A phenylalanine at the end of a helix sits amid the binding site on this target, a putative endonuclease from Alphaproteobacteria. The binder is an antibody Fv. Every structure and binding outcome here comes from computation, with nothing measured.

The target sequence is: MEEQAFVYIMASGFNGTIYLGSTLNLAKRVWEHRNAVVAGFTKKYDCKLLVWYELAGSWEAARQRELHMKEWKRDWKLREINGFNPSWDDLYDRIALP

The starting antibody, our first working design, is: VH: EVQLQQSGPVLVKPGASVKISCKASGYTFTDYSIHWVRQSNGKSLEWIGRIATVSLYTSYKHNFKDKASLTVDKSSSTAYMELHSLTSEDSAVYYCARDGDFYWGQGTTLTVSS VL: QAVVTQESALTTSPGETVTLTCRSSTGLGIGLANVNWVQEKPDHLFTGLIAGTRKRVPGVPARFSGSLIGDKAALTITGAQTEDEAIYFCALYLGSFMVFGGGTKLTVL

Backbone model:
């Protein structure tokens, strides 16, 4: 199965604490965050909602995109979320579909 | 009411460049990205690219990376698309659309003719 | 190259429920995209109907709804009206790019 690189944002709720990451397996990585099986920020701050993601052309592109976006103001990241997912719905169930 | 008002139709010769404007109203301009799309000969729509109006981040469809340049003027709430090295293949109706709920502009007809 | 497939044409009658579909050949499941639906009426009048796969754009009549059905995105018009005769495009939005389908011509007779 071809792996695809993503940059994604987890949130604790509408306009809540956000976590930015990258992955080669979006559904698996988000499942790990939702079930608190990974140590770190999202477990500590209860960031279990997948609210935003973006397909990258390669793993390297996803890593560079993540690094650039980590330097962004919080407000800039919120605007990306609002444009993509204005209701801040949890997108996990949709992306986990076969 | 969200509105995107585009500049008027343009007739140019091959090799020219053109700049199409998209003035936004009815919302805070910097809250949403602007997308650009074209429709040639009444066919399917082609996505050109997106500009994030606050960060100025741009993303282009691969075949438009050297054809289009997206910019904004925050003070006038206006997005621009400059199209370069025009050929007759670029004749189309060009649209801007807002991110989120995707409100569309009225379109700008570009005719490239010698 | 990504291909997004829609029915080329569908016919319905006033009062009937009709469903238009949108399928992707991008190698991605349809749920990975925000699916947008756009209506084109004569003289290039484009109106967004559905964003984010299911969200009706403010001001769009309640008869329009978006959903996922199996491996397809769907636009359902419950109680079609004669003014719904138009071309309907879906677009798969993945944050970094967007891909449009070829459009479905809906005729309401």
């Amino acid at each position: 199965m071809e792996e695809q690189a993503f940059v994604y944002i987890m949130a604790s709720g509408f306009n809540g604490t956000i976590y930015l990451g990258s992955t080669l397996n979006l559904a698996k990585r988000v499942w790990e965050h939702r079930n608190a099986v990974v140590a770190g920020f999202t477990k500590k701050y209860d960031c279990k909602l997948l609210v935003w993601y973006e397909l990258a052309g390669s793993w390297e592109a996803a890593r560079q995109r993540e690094l650039h976006m980590k330097e962004w103001k919080r407000d800039w990241k919120l605007r990306e979320i609002n444009g993509f997912n204005p209701s801040w719905d949890d997108l996990y169930d949709r992306i986990a579909l076969p | 009411e969200v509105q995107l008002q585009q500049s008027g139709p343009v007739l140019v010769k091959p090799g020219a460049s053109v700049k199409i404007s998209c003035k936004a109203s009815g919302y805070t301009f910097t809250d949403y990205s602007i997308h650009w799309v074209r429709q040639s000969n009444g066919k399917s729509l082609e996505w050109i690219g997106r500009i994030a109006t606050v960060s100025l981040y741009t993303s282009y469809k691969h075949n438009f990376k050297d054809k289009a340049s997206l910019t904004v003027d925050k003070s006038s709430s206006t997005a621009y698309m400059e199209l370069h090295s025009l050929t007759s293949e670029d004749s189309a109706v060009y649209y801007c659309a807002r991110d989120g709920d995707f409100y569309w502009g009225q379109g700008t007809t570009l005719t490239v003719s010698s | 190259q990504a291909v997004v497939t829609q029915e080329s044409a569908l016919t319905t009658s006033p009062g009937e429920t009709v469903t238009l579909t949108c399928r992707s050949s991008t190698g991605l499941g349809i749920g990975l995209a925000n699916v947008n639906w756009v209506q084109e009426k004569p003289d290039h009048l484009f109106t967004g109907l559905i964003a984010g796969t299911r969200k009706r754009v403010p001001g769009v009549p309640a008869r329009f709804s978006g959903s996922l059905i199996g491996d397809k995105a769907a636009l359902t018009i419950t109680g079609a009206q004669t003014e719904d005769e138009a071309i309907y495009f879906c677009a798969l939005y993945l944050g970094s790019f967007m891909v449009f389908g070829g459009g479905t011509k809906l005729t309401v007779l």

Numbering runs sequentially along each chain and follows no antibody scheme. Antibody residues are marked heavy or light, and all others belong to the target.

Would swapping the working design for a variant with heavy Asp31Arg and light Ser96Lys improve predicted binding? No, it is a large setback. Heavy Asp31 in CDR-H1 forms a salt bridge with Arg79, while light Ser96 in CDR-L3 rests against Glu54 and hydrogen-bonds to the Leu55 backbone. The variant cannot be placed reliably on the target. An arginine facing Arg79 plausibly repels it, but either edit could be responsible.

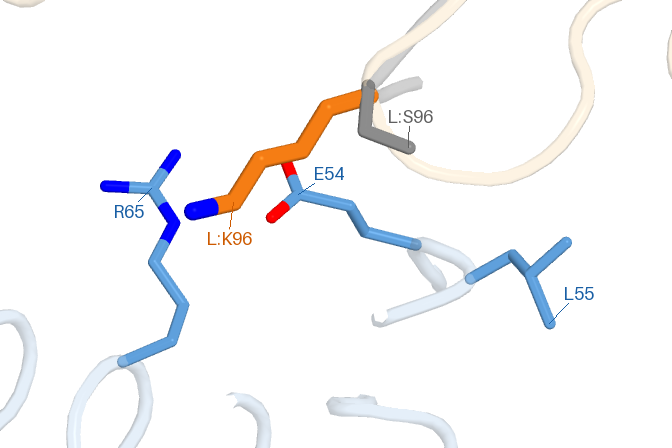
Light Ser96Lys is laid onto the earlier pose, with the old side chain gray, the new one orange, and target Glu54, Leu55 and Arg65 blue. These views use one predicted model apiece and draw its polar contacts as dashes; only those that persist from model to model count as bonds in the text.

Is it true that light Asn34Lys with light Phe97Leu would impair recognition? True, predicted recognition is severely impaired. Light Asn34 in CDR-L1 lies against Phe84 and hydrogen-bonds to its backbone and to Arg94; light Phe97 in CDR-L3 touches Leu55. No dependable complex emerges after the edits. A long, positive lysine may sit badly beside Arg94, though its effect cannot be separated from the loss of the aromatic ring.

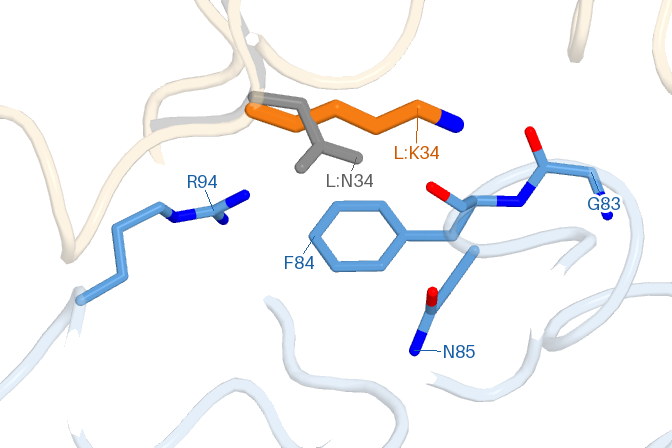
Light Asn34Lys is overlaid on the earlier pose near target Phe84 and Arg94.

What binding outcome is expected from heavy Tyr32Glu with heavy Ser55Asp? Binding is likely far weaker. Heavy Tyr32 in CDR-H1 contacts Gly83, and heavy Ser55 in CDR-H2 contacts Trp76. The variant's position is too uncertain to assign new contacts. Neither partner offers a positive charge, so burying a carboxylate at either spot may be costly.

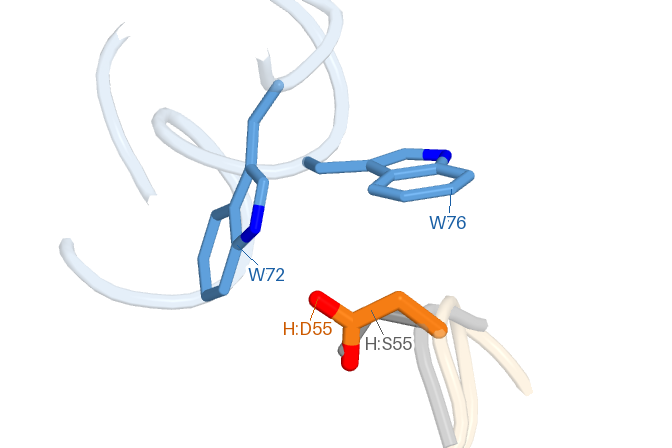
Heavy Ser55Asp is superimposed on the earlier pose beside target Trp72 and Trp76.

Does predicted binding rise after heavy Arg50Tyr? No, it falls sharply. This CDR-H2 arginine lies near the like-charged Arg65, but it also forms a salt bridge with Glu80. With tyrosine, no convincing binding arrangement is found, which suggests that the salt bridge is worth more than any relief from repulsion.

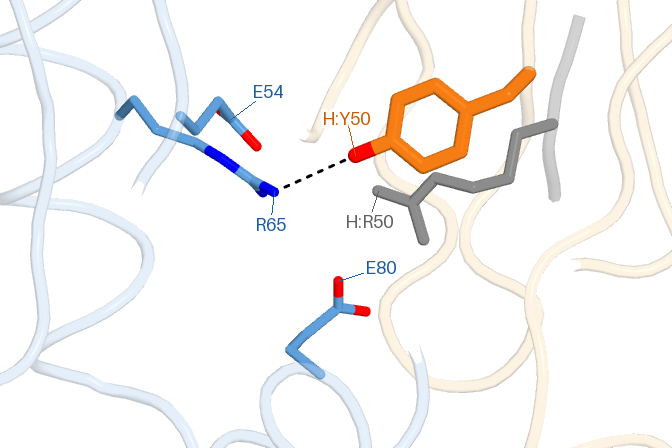
Heavy Arg50Tyr is shown with target Glu54, Arg65 and Glu80.

How does a variant with heavy Asp99Val and light Ser96Phe compare with the working design? It probably underperforms by a wide margin. Heavy Asp99 in CDR-H3 sits against Gly83, and light Ser96 bonds to the Leu55 backbone. Both become hydrophobic, and the variant has no trustworthy placement. Light position 96 may lack room for lysine or phenylalanine, but neither is tested alone.

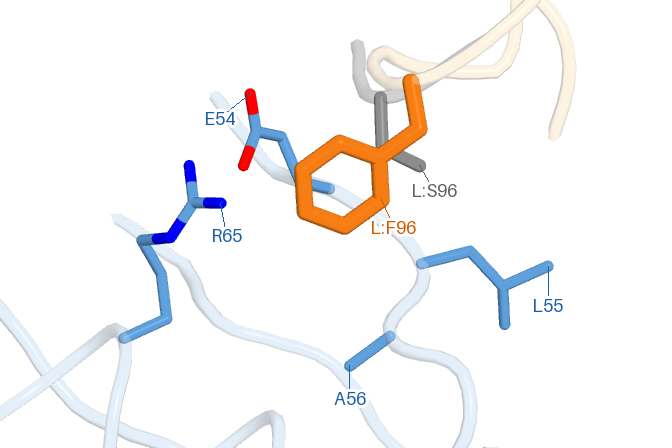
Light Ser96Phe appears beside target Glu54, Leu55, Ala56 and Arg65.

Would adopting heavy Thr30Ser improve predicted binding? No, it is a lateral change. This CDR-H1 position keeps its backbone hydrogen bond to Arg79, and serine adds another hydrogen bond to the same residue. The added bond may merely replace one with water. The starting antibody remains the working design.

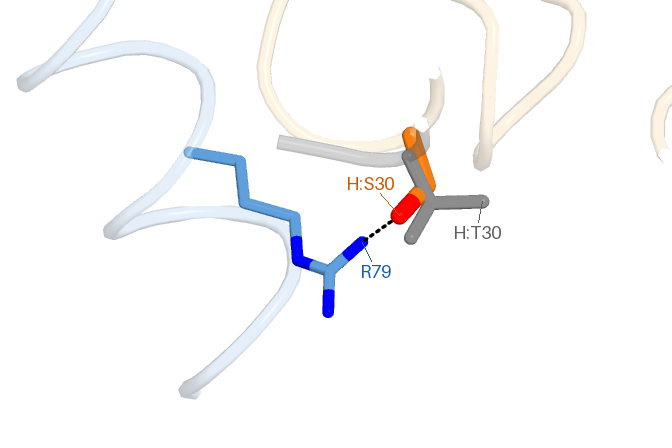
Heavy Thr30Ser is drawn with target Arg79.

Is it true that heavy Tyr57Gln would impair recognition? True, the predicted loss is large. The CDR-H2 tyrosine lies against Arg65, whereas the glutamine variant yields no reliable complex. An aromatic ring offers arginine a broad, flat surface that a flexible amide probably cannot replace.

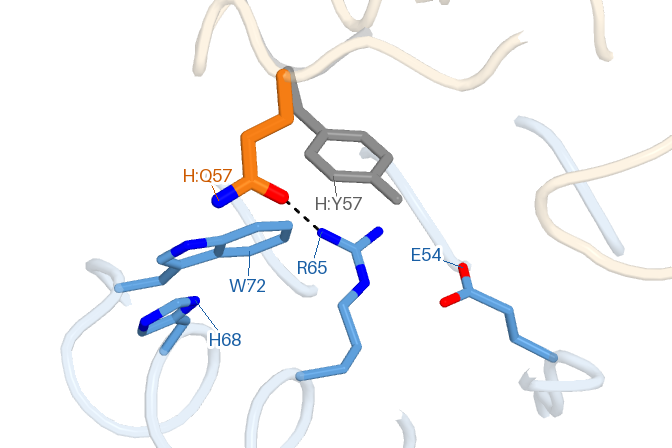
Heavy Tyr57Gln is shown among target Glu54, Arg65, His68 and Trp72.

What is the expected outcome of light Ala33Phe? Binding is likely improved, and this variant becomes the working design. The CDR-L1 residue makes a backbone hydrogen bond to Arg94 both before and after, while light Leu94 gains a contact with Tyr53. The ring has no clear target contact of its own, so the benefit may be indirect, perhaps through how the loops settle.

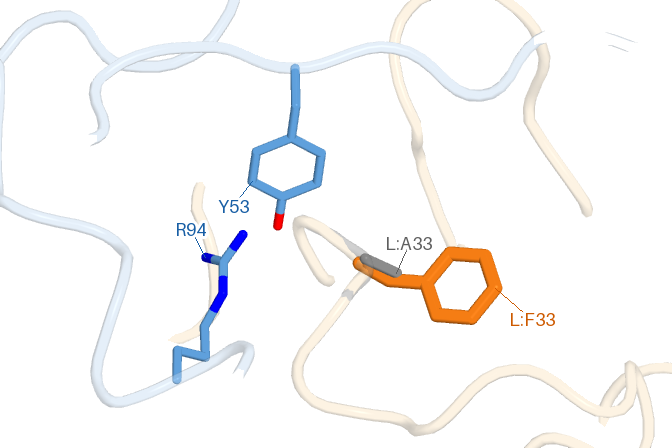
Light Ala33Phe appears with target Tyr53 and Arg94.

Does computed binding rise after light Asn34Gly? No, it drops steeply. Glycine removes the side chain that touches Phe84 and hydrogen-bonds to its backbone and to Arg94, and the antibody can no longer be positioned with confidence. Lost contacts and a more flexible loop could both contribute.

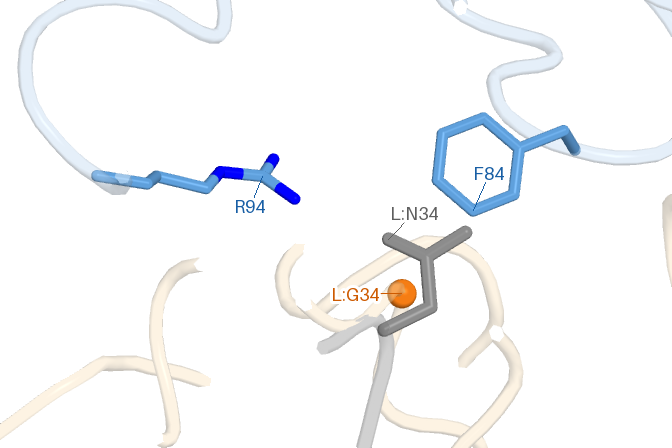
Light Asn34Gly is drawn beside target Phe84 and Arg94.

How does light Asn34Ser affect this binder? It probably outperforms the working design, and the edit is carried forward. Serine gives up the hydrogen bond to Arg94 but still touches Phe84 and bonds to its backbone. Set beside the glycine and lysine variants, this suggests that the position needs a compact polar group facing Phe84.

Wider shifts may also matter. Light Arg54 gains a salt bridge with Asp89, light Gly31 gains a backbone hydrogen bond to Tyr53, and heavy Tyr32 meets Asn82. Meanwhile, light Leu28 eases away from Gln4, and light Phe97 from Leu55.

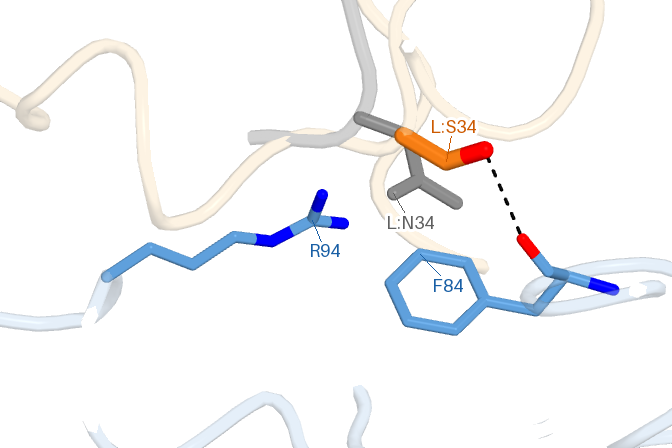
Light Asn34Ser is drawn beside target Phe84 and Arg94.

Would switching to light Leu94Tyr improve predicted binding? No, it is a major setback. This CDR-L3 leucine nestles among Tyr53, Leu55 and Phe84, and the tyrosine variant finds no credible fit. The hydrophobic hollow probably cannot accommodate a longer, rigid side chain with a polar tip.

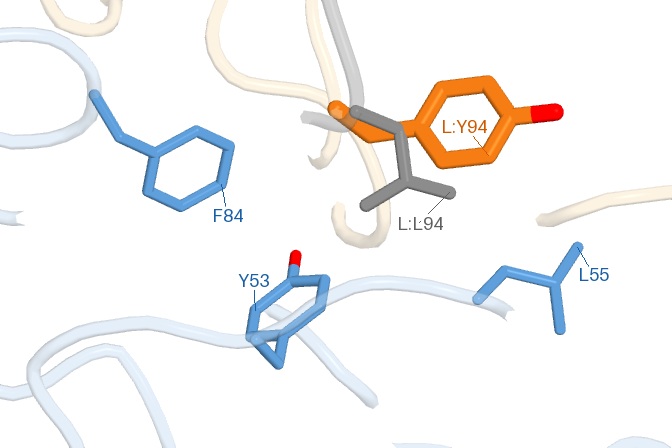
Light Leu94Tyr is shown among target Tyr53, Leu55 and Phe84.

Is it true that heavy Ser55Gly with heavy Thr58Ile would impair recognition? Not true; recognition is predicted to improve, and both CDR-H2 edits join the working design. Heavy Ser55 by now leans on Trp72 and Trp76, whereas glycine only grazes Trp76 and Arg79. Heavy position 58 has no persistent target contact in either form.

Heavy Val54 gains a backbone hydrogen bond to Arg79, which loses its bond to heavy Thr30 and its salt bridge with heavy Asp31. A salt bridge between heavy Arg50 and target Glu54 also disappears. Glycine may let the loop settle beside the tryptophans in a way that serine or aspartate cannot, but neither edit can be credited alone.

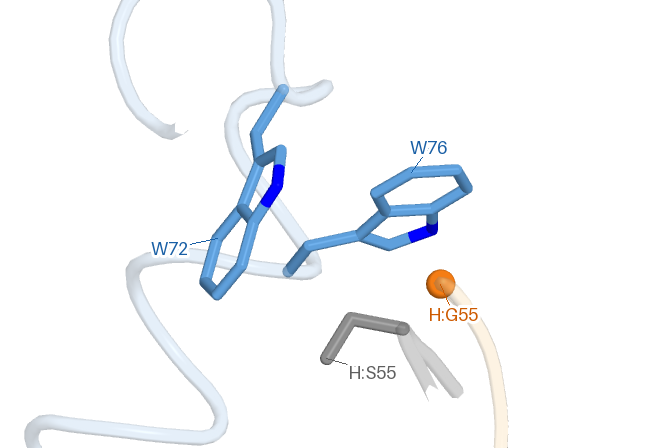
Heavy Ser55Gly appears with target Trp72 and Trp76.

What should we expect from heavy Ser33Ala? Binding is likely comparable, and the edit is not kept. The CDR-H1 serine only brushes Arg79 and Glu80, and alanine brushes just Arg79. Heavy Tyr57 gains hydrogen bonds to Glu54 and Arg65, while heavy Arg50 comes near the like-charged Arg79, so gains and costs may cancel.

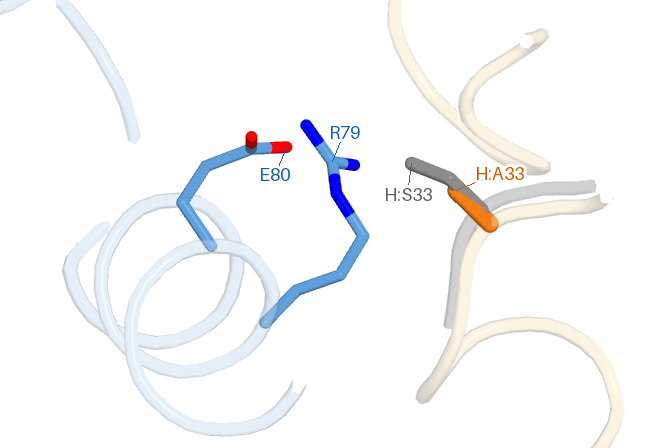
Heavy Ser33Ala is shown near target Arg79 and Glu80.

Does predicted binding rise after heavy Ala52His? No, it falls a long way. The CDR-H2 alanine makes only glancing contact with Arg79, and histidine forms a hydrogen bond to Glu80. Arg79 regains its links to heavy Thr30 and heavy Asp31 but loses the backbone bond with heavy Val54. The larger ring may push the loop out of a favorable arrangement, at a cost the added polar contacts do not repay.

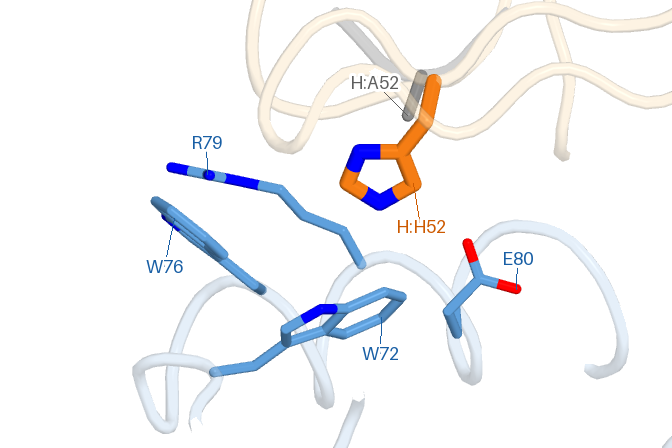
Heavy Ala52His is drawn among target Trp72, Trp76, Arg79 and Glu80.

How does light Lys55Glu fare against the working design? It probably underperforms. Both side chains at this CDR-L2 position rest on Pro86, and glutamate adds a hydrogen bond to Ser87, but heavy Tyr32 loses its contact with Asn82. A negative charge may be unwelcome near the target loop carrying Asp89, although the contacts do not establish this.

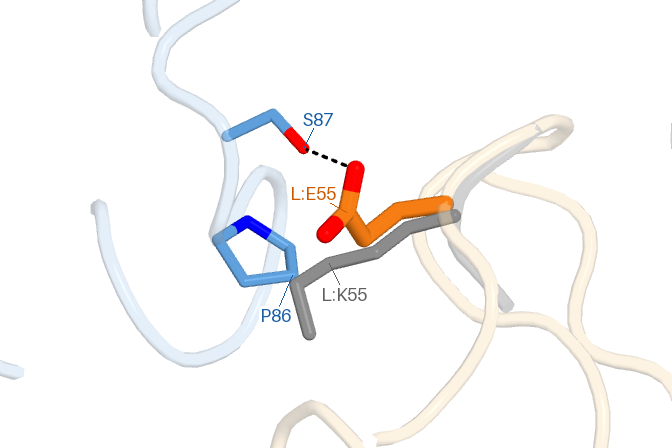
Light Lys55Glu appears beside target Pro86 and Ser87.

Would taking up light Leu28Ile improve predicted binding? No, it is a sideways step, and the working design stands. The CDR-L1 leucine skims Gln4 and Leu55, while isoleucine skims only Leu55, and light Ser96 loses contact with Glu54. A conservative edit at the rim of the interface appears to matter little.

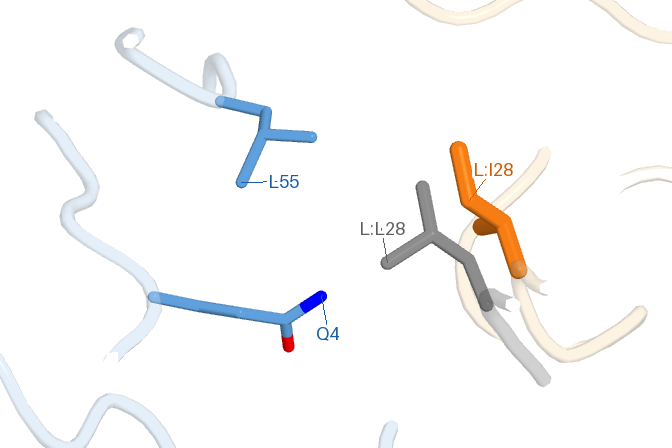
Light Leu28Ile is shown with target Gln4 and Leu55.

Is it true that light Tyr93Leu would impair recognition? Not true; predicted recognition stays steady, and the edit is not kept. Leucine lies against Phe84 as the CDR-L3 tyrosine does, though light Ser96 again loses contact with Glu54. Hydrophobic surface seems sufficient here, with or without a ring.

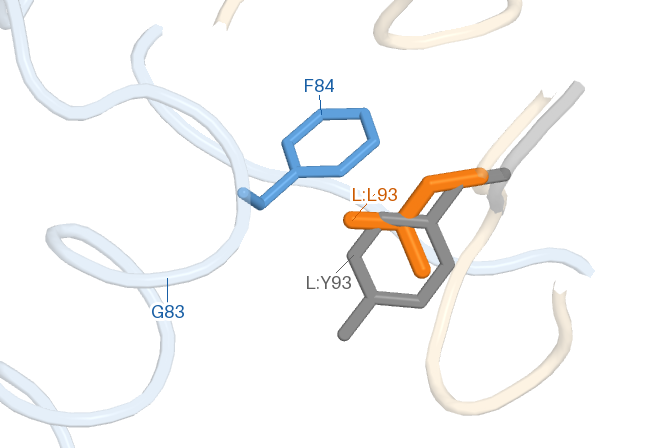
Light Tyr93Leu is drawn with target Gly83 and Phe84.

The best design overall carries light Ala33Phe, light Asn34Ser, heavy Ser55Gly and heavy Thr58Ile. It is predicted to bind far better than the starting antibody, with a confidently modelled interface.

Its sequence is: VH: EVQLQQSGPVLVKPGASVKISCKASGYTFTDYSIHWVRQSNGKSLEWIGRIATVGLYISYKHNFKDKASLTVDKSSSTAYMELHSLTSEDSAVYYCARDGDFYWGQGTTLTVSS VL: QAVVTQESALTTSPGETVTLTCRSSTGLGIGLFSVNWVQEKPDHLFTGLIAGTRKRVPGVPARFSGSLIGDKAALTITGAQTEDEAIYFCALYLGSFMVFGGGTKLTVL

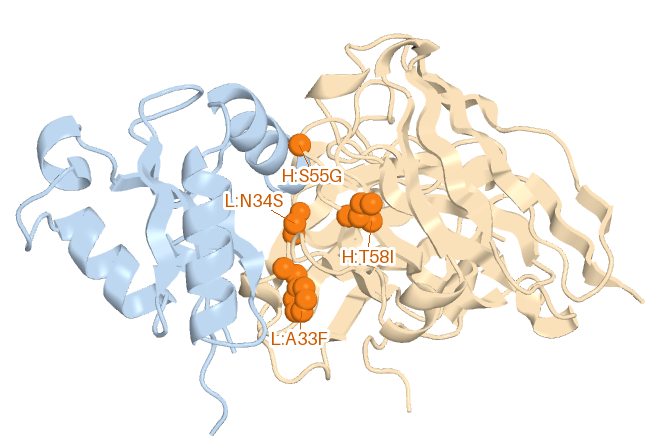
The final complex shows the target in pale blue and the antibody in pale orange, with side chains that differ from the start as orange spheres.

The predictions favor a binder that fits closely around Phe84 and the neighboring Tyr53 and Leu55. That means a small hydrogen-bonding side chain at light 34, with serine the best tried, leucine at light 94, and either tyrosine or leucine at light 93. Phenylalanine is favored at light 33, apparently for indirect reasons. On the heavy chain, the predictions favor arginine at 50 to pair with target Glu80, tyrosine at 57 against target Arg65, a small residue at 52, and glycine at 55 together with isoleucine at 58. Light Leu32 against Phe6, Tyr53 and Ile95, and the backbone bond from heavy Gly100 to Gly83, also form part of the modelled interface, though neither is tested.

The predictions disfavor added bulk at light 94 or heavy 52, removal of the side chain at light 34, and glutamate at light 55. Paired edits also cast suspicion, less conclusively, on positive charges facing Arg79 or Arg94, acids at heavy 32 or heavy 55, and large residues at light 96. An extra hydrogen bond is not enough reason to expect tighter binding to this target.